Nanobody substitutions against an Mrr-like N-terminal domain

The site on this bacterial target, a restriction system protein Mrr-like N-terminal domain-containing protein, posed a mixed chemical problem. Its largely helical surface placed nonpolar side chains beside carboxylates, which are costly to bury without polar partners. All structures and effects below were predicted by computation, and none was tested experimentally.

Target sequence: MAIPPNAAIESELLALLATSPNGRIRTADAYDELAELHPELTVEERTLRFRESASQWANRVQFCRQHLVERGFIYPAGEGPHPNRGVWIITAAGREFQSCLV

Starting nanobody: QVQLQESGGGLVQAGGSLRLSCAASGNISRWLNMGWYRQAPGKEREFVASIFLAGSTYYADSVKGRFTISRDNAKNTVYLQMNSLKPEDTAVYYCAVPELVYGGGVILESYWGQGTQVTVSS

Predicted starting complex, target first:
């Protein structure tokens, strides 16, 4: 299995959001952009399996995103400035935490 | 380290077009994205457009439909095609690259160009 550790995904997701315009990214874009940082991911890990609603990769990214929501670094679904379905938004706390990663 | 060189600015009449280029050199193997920003005199710098590693693009509302960001992987260059230019687009345009630097964790290091002037006359 080539999926990276949760801590790596969480750090990269915060960095991705912090550099996205208005701290916002479409969820499908987040899956693709984070995957591009990990060329070791397999096609199987990145694609829908028969009768599944999300790839293994998308599920892991969603799990990591939820952990960041619980820490207050990403807004919960439907919250934040200009909330929209399928869009993730970094909080001020998330930006502060990311800016301390030097 | 990354060096960025903007070019393509100039004076153009309203309704005209310009194509900005940002050529990146140095060690850039771990980009998140490359973005264009602009700053008019007396105003804060504002986001214009960005293109990410996997090809995702984002635009400020004020330029959607008029500006197109693209990249040429062979030249490590990002372009901003600016059509239907308005006097309100007058600004110094900067490109920026946040780069992931892996060491004991994920670190962002942002690089900025020196800017290129775009002036749109009425």
């Amino acid at each position: 299995m080539a999926i990276p550790p949760n801590a790596a995904i969480e750090s990269e997701l915060l960095a991705l959001l912090a550099t996205s315009p208005n701290g916002r990214i479409r969820t499908a874009d987040a899956y693709d952009e984070l995957a591009e940082l990990h060329p070791e991911l397999t096609v199987e890990e990145r694609t829908l399996r028969f009768r599944e609603s999300a790839s293994q990769w998308a599920n892991r990214v969603q799990f990591c995103r939820q952990h960041l929501v619980e820490r207050g670094f990403i807004y919960p679904a439907g919250e934040g400035p200009h909330p929209n379905r399928g869009v993730w938004i970094i909080t001020a706390a998330g930006r502060e935490f990311q800016s301390c990663l030097v | 380290q990354v060096q960025l060189q903007e070019s393509g600015g100039g004076l153009v009449q309203a309704g005209g077009s310009l194509r900005l280029s940002c050529a990146a050199s140095g060690n850039i193997s771990r980009w998140l994205n490359m973005g264009w920003y602009r700053q008019a005199p007396g105003k804060e710098r504002e986001f214009v457009a960005s293109i990410f590693l996997a090809g995702s693009t984002y635009y400020a509302d004020s330029v959607k439909g008029r500006f197109t960001i693209s990249r040429d992987n062979a030249k490590n260059t990002v372009y901003l095609q600016m059509n239907s230019l308005k006097p309100e687009d007058t600004a110094v345009y900067y490109c920026a690259v946040p780069e992931l630097v892996y060491g004991g964790g994920v670190i962002l290091e942002s690089y900025w160009g020196q800017g290129t002037q775009v002036t749109v006359s009425s």

Residues were numbered sequentially along each chain. Each round made substitutions in the template, the best nanobody so far.

Round 1. L32V+L108E altered two leucines that lay against target Ala15 and Thr19. The predicted result was a loss of binding. Val32 made no lasting contact, Glu108 only grazed target Gln98, and binder Asn33 lost its hydrogen bond to Thr19. Shortening one side chain and charging the other probably uncovered this largely nonpolar patch.

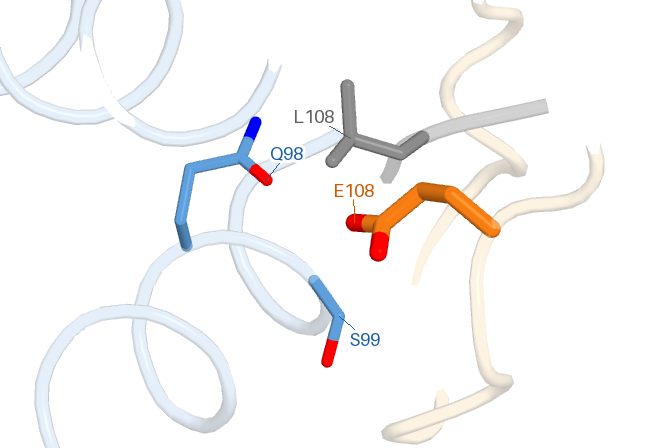
L108E near target Gln98 and Ser99, with the old binder laid onto the new pose (old side chain gray, new orange, target blue). Each close-up shows one of several predicted models, with close polar atoms joined by dashes; the discussion ignores those that don't recur across predictions.

Round 2. F52K+I107M replaced the CDR2 ring resting on target Leu16, Ser20 and Glu33, and a CDR3 contact with target Val102. The pair badly hurt predicted binding. No reliable pose emerged, possibly because lysine could not reproduce the ring's flat packing surface.

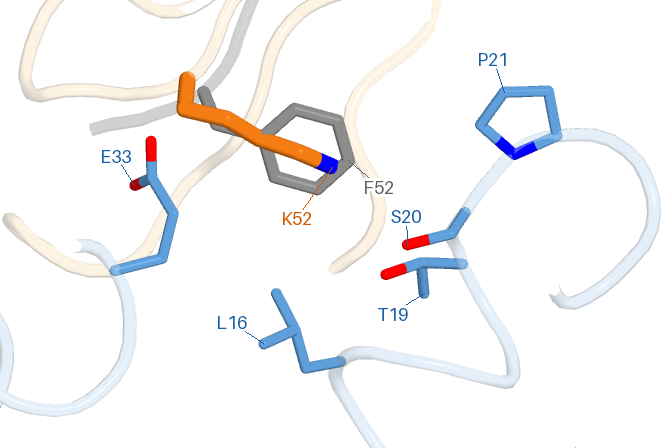
F52K overlaid on the earlier pose, with target Leu16, Ser20 and Glu33.

Round 3. L53R+I107T changed residues touching target Glu36 and Val102, respectively. Predicted affinity was higher, and the variant became the template. Arg53 kept its backbone hydrogen bond to target Glu33 and added a bond to the backbone of Glu36, while Thr107 still met Val102. The extra bond and a positive charge near these acids may have helped.

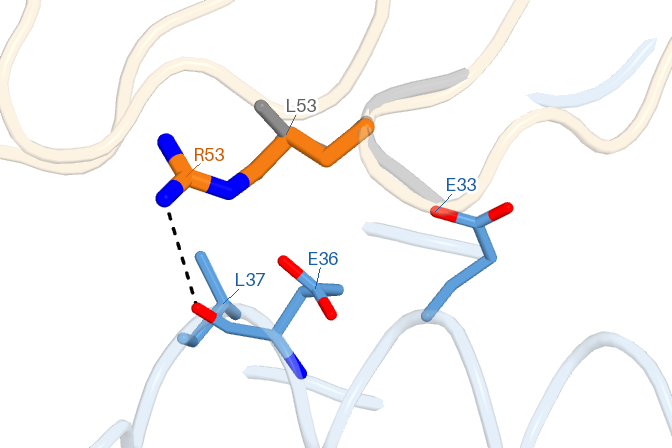
L53R with target Glu33, Glu36 and Leu37.

Round 4. F52H+Y102N altered the ring on target Leu16 and the CDR3 tyrosine hydrogen-bonded to target Glu12. Of template and variant, the template was by far the better predicted binder. The variant could not be placed reliably; its smaller, polar side chains may have left both contacts unfilled.

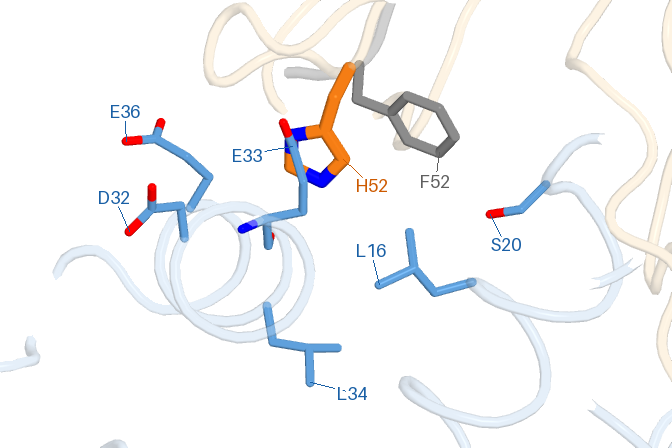
F52H overlaid on the earlier pose, with target Leu16, Ser20 and Glu33.

Round 5. S50N+G55R replaced a serine skimming target Pro21 and a glycine whose backbone bonded to target Glu33. If tested, the variant would be expected to trail the template. Asn50 remained marginal, Arg55 lost the backbone bond, and binder Arg30 lost its bond to target Leu37. Glycine may have allowed a CDR2 turn that arginine strained.

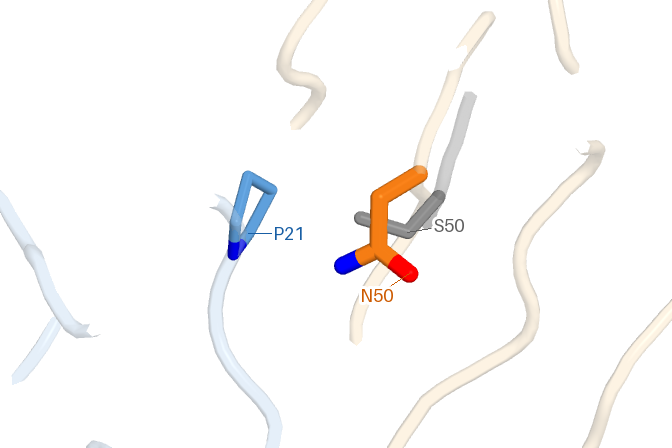
S50N beside target Pro21.

Round 6. R53D+Y58R replaced the arginine on target Glu36 and a tyrosine that covered target Pro21, Ile25 and Arg26 and bonded to Asp29 and the Arg26 backbone. A large loss of binding was predicted. No dependable complex formed. Repulsion was plausible at both positions, with aspartate facing acids and arginine approaching Arg26.

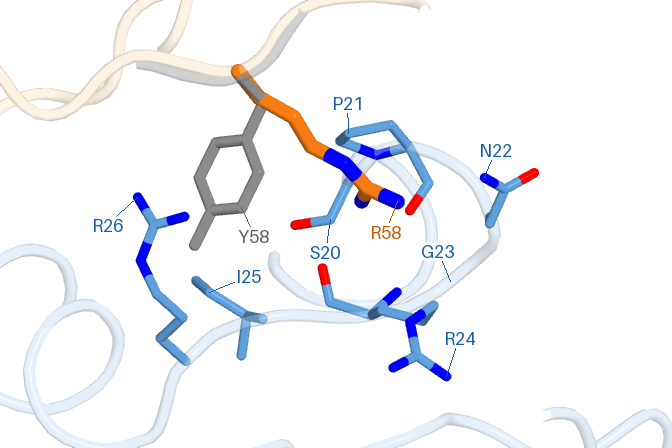
Y58R overlaid on the earlier pose, with target Pro21, Ile25 and Arg26.

Round 7. N33L+A54Y changed a hydrogen-bond partner of target Thr19 and an alanine tucked against target Asp32, Glu33 and Glu36. Modelled binding suffered greatly. The pose was uncertain, but leucine's side chain could not hydrogen-bond, and tyrosine may have been too bulky for the alanine's space.

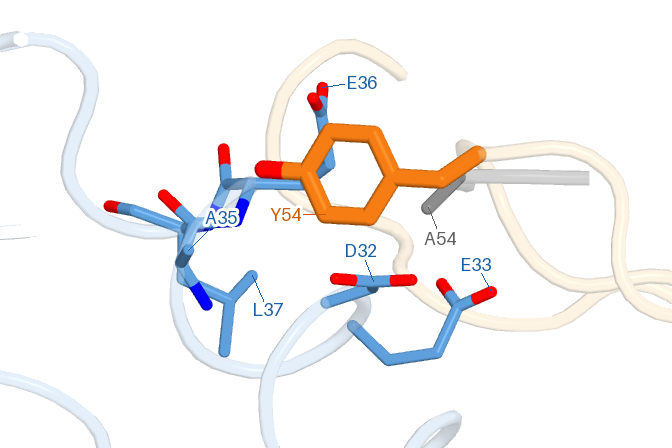
A54Y overlaid on the earlier pose, with target Asp32, Glu33 and Glu36.

Round 8. S29D+F52Y altered a CDR1 serine lacking stable contacts and the ring on target Leu16, Ser20 and Glu33. Predicted affinity was similar, so the template stayed. Asp29 remained unengaged, while Tyr52 kept the Leu16 and Glu33 contacts and hydrogen-bonded to Ser20. The site apparently had room for a hydroxyl on the ring.

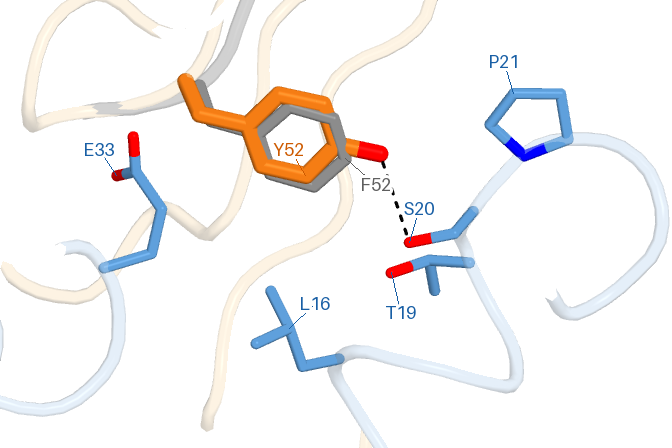
F52Y with target Leu16, Ser20 and Glu33.

Round 9. R30G+Y58F changed an arginine bonded to the target Leu37 backbone and the tyrosine bonded to target Arg26 and Asp29. The template was the better predicted binder of the two. All those bonds disappeared, as did binder Thr57's bond to Arg26, and Phe58 touched only target Pro21. The hydroxyl may have anchored this edge, although R30G could also explain the loss.

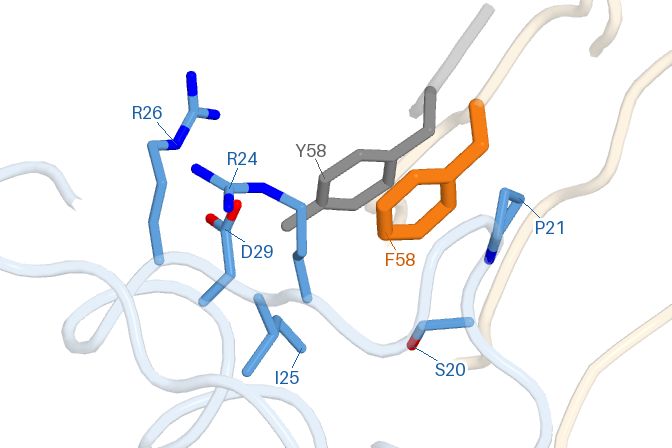
Y58F with target Pro21, Arg26 and Asp29.

Round 10. F52Y+R53H changed the neighbours lying against target Leu16 and Glu36. The variant was predicted to finish far behind the template. Tyr52 again bonded to target Ser20, but His53 lacked the bond to the Glu36 backbone, and binder Thr57 let go of target Arg26. Since round 8 tolerated F52Y, the shorter, mostly neutral histidine was the likelier cause.

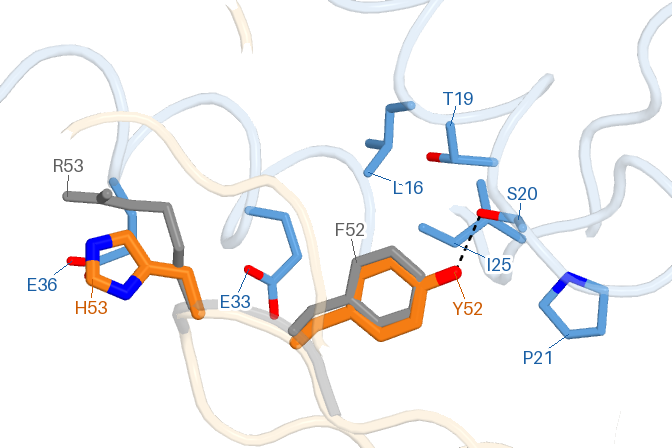
F52Y+R53H with target Leu16, Ser20, Glu33 and Glu36.

Round 11. R53E+S56N replaced the arginine on target Glu36 and a serine hydrogen-bonded to target Asp29 and Glu33. The computed result was a severe loss of binding. No trustworthy pose was found. The acidic helix probably repelled Glu53, and asparagine may have fitted the serine's bonding geometry poorly.

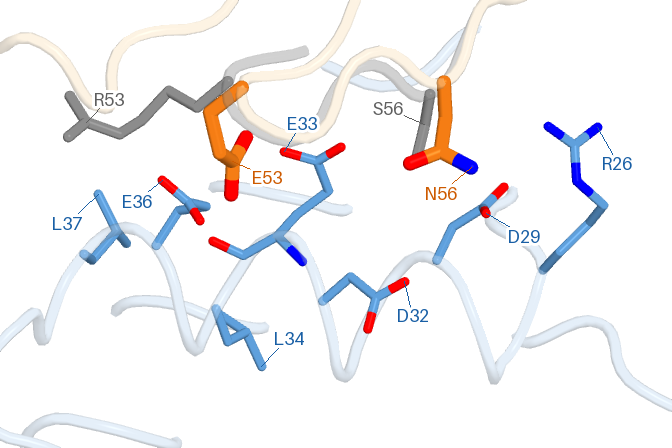
R53E+S56N overlaid on the earlier pose, with target Asp29, Glu33 and Glu36.

Round 12. L32T+A54T altered the leucine on target Ala15 and Leu37 and the alanine against target Asp32, Glu33 and Glu36. This greatly harmed predicted binding. The placement was unresolved; threonine may have offered too little nonpolar reach at position 32 and too much bulk at 54.

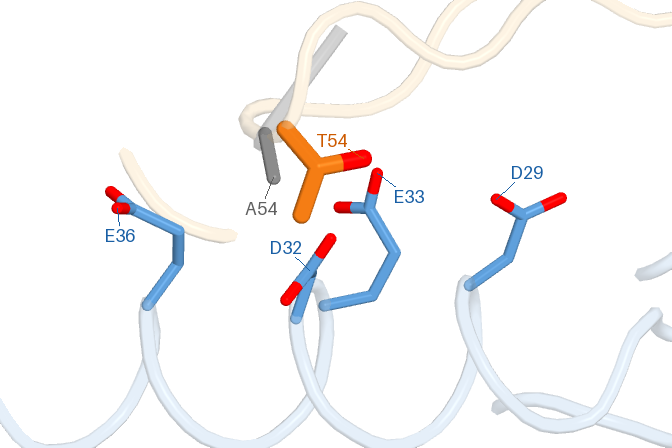
A54T overlaid on the earlier pose, with target Asp32, Glu33 and Glu36.

Round 13. S56H+Y58R replaced hydrogen-bond partners of target Asp29. Predicted affinity was far lower. His56 bonded to target Asp29 and Asp32 but no longer to Glu33, and Arg58 retained only target Pro21. A new salt bridge from binder Arg30 to target Glu12 apparently could not offset the disrupted CDR2 network.

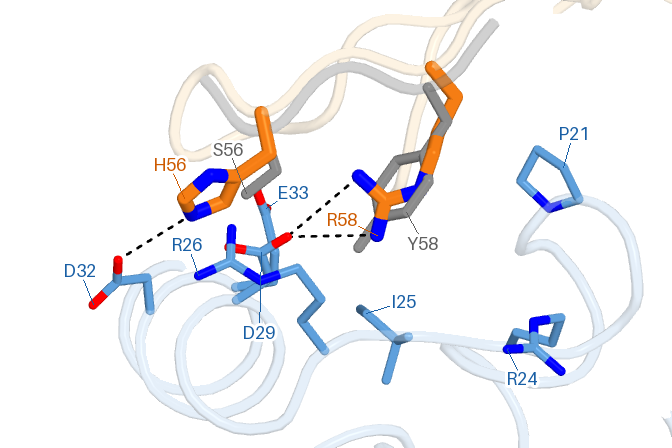
S56H+Y58R with target Pro21, Asp29, Asp32 and Glu33.

Round 14. F52R+Y102H changed the aromatic residues meeting target Leu16 and Glu12, respectively. The template was much the stronger predicted binder. The variant had no convincing pose. As with lysine, a positive charge at position 52 may have been a poor trade for ring packing, even beside target Glu33.

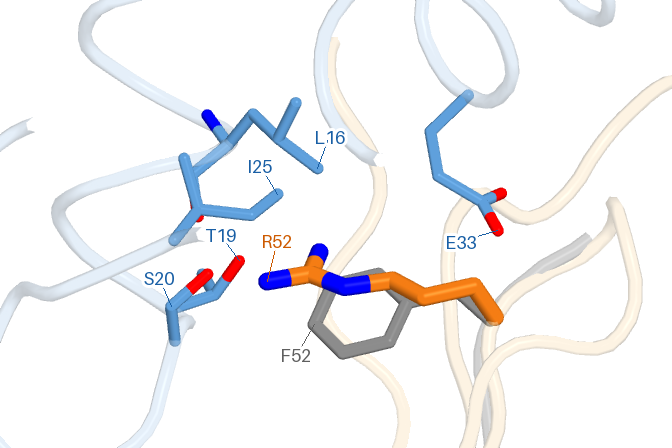
F52R overlaid on the earlier pose, with target Leu16, Ser20 and Glu33.

Round 15. Y58V+Y102R replaced the tyrosines bonded to target Asp29 and Glu12. The prediction put the variant far behind the template. The pose shifted: Val58 only brushed target Pro21, Arg102 formed a salt bridge with target Glu40, and binder Leu32 left target Ala15 and Leu37. One or both tyrosines probably helped orient the nanobody.

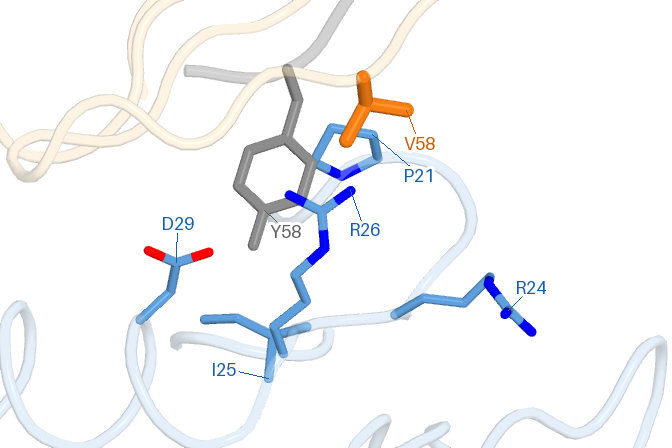
Y58V with target Pro21, Ile25, Arg26 and Asp29.

Round 16. F52Y+S56T altered the ring on target Leu16 and the serine bonded to target Asp29 and Glu33. Binding was predicted to improve, and the variant became the template. Tyr52 bonded to target Thr19 and the backbones of Thr19 and Ser20, while binder Asn33 lost its Thr19 bond. Thr56 kept the Glu33 bonds and rested against Asp29 without bonding to it, and binder Leu32 gained contact with Leu16 and Thr19. Because F52Y brought no gain in round 8, threonine's added methyl may have improved the fit, alone or together with the tyrosine.

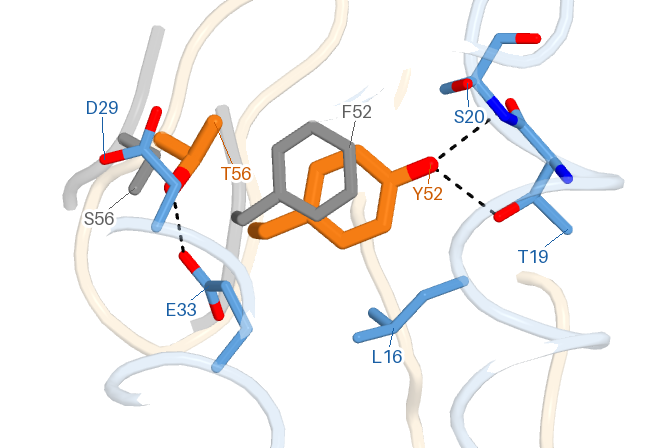
F52Y+S56T with target Leu16, Thr19, Ser20, Asp29 and Glu33.

Round 17. N33L+Y102R changed an asparagine now scarcely reaching target Thr19 and the tyrosine held against target Glu12. Predicted binding weakened sharply. No credible pose was available to explain why, though arginine may have been unable to replace the ring's packing despite its complementary charge.

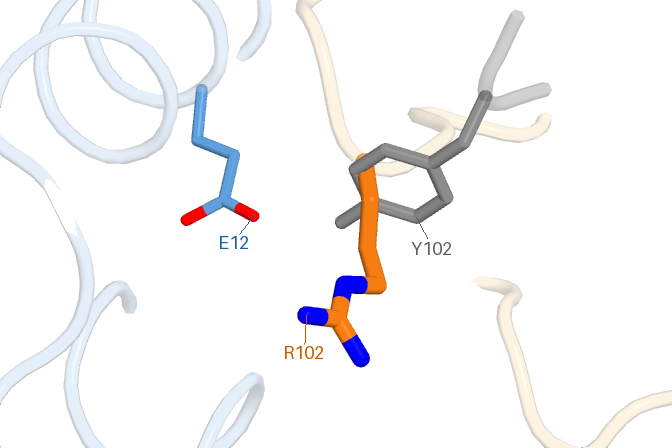
Y102R overlaid on the earlier pose, with target Glu12.

The best design came from round 16 and carried F52Y+L53R+S56T+I107T. It was predicted to bind far better than the starting nanobody, with a confidently modelled interface.

Final nanobody: QVQLQESGGGLVQAGGSLRLSCAASGNISRWLNMGWYRQAPGKEREFVASIYRAGTTYYADSVKGRFTISRDNAKNTVYLQMNSLKPEDTAVYYCAVPELVYGGGVTLESYWGQGTQVTVSS

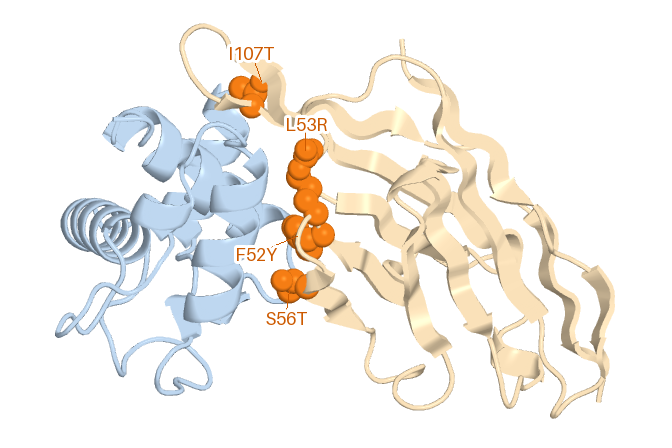
The whole final complex, with the target pale blue, the binder pale orange and side chains differing from the start as orange spheres.

The predictions favored a CDR2 that held target Glu33 through the backbone of binder residues 53 to 56, with arginine at 53, small residues at 54 and 55, and a compact hydroxyl side chain at 56. They also favored tyrosine or phenylalanine at 52 over target Leu16, and tyrosines at 58 beside target Pro21 and at 102 against target Glu12. In the final model, binder Tyr58 bonded to the target Arg24 backbone, and binder Leu32 and Leu108 covered target Ala15 and Thr19.

Because substitutions came in pairs, each positional preference remained an inference. The predictions disfavored acids or histidine at 53, basic residues at 52, bulk at 54 or 55, asparagine or histidine at 56, and replacing those leucines or the tyrosines at 58 and 102. Despite the site's acidity, they favored added positive charge only where the existing packing and backbone bonds survived.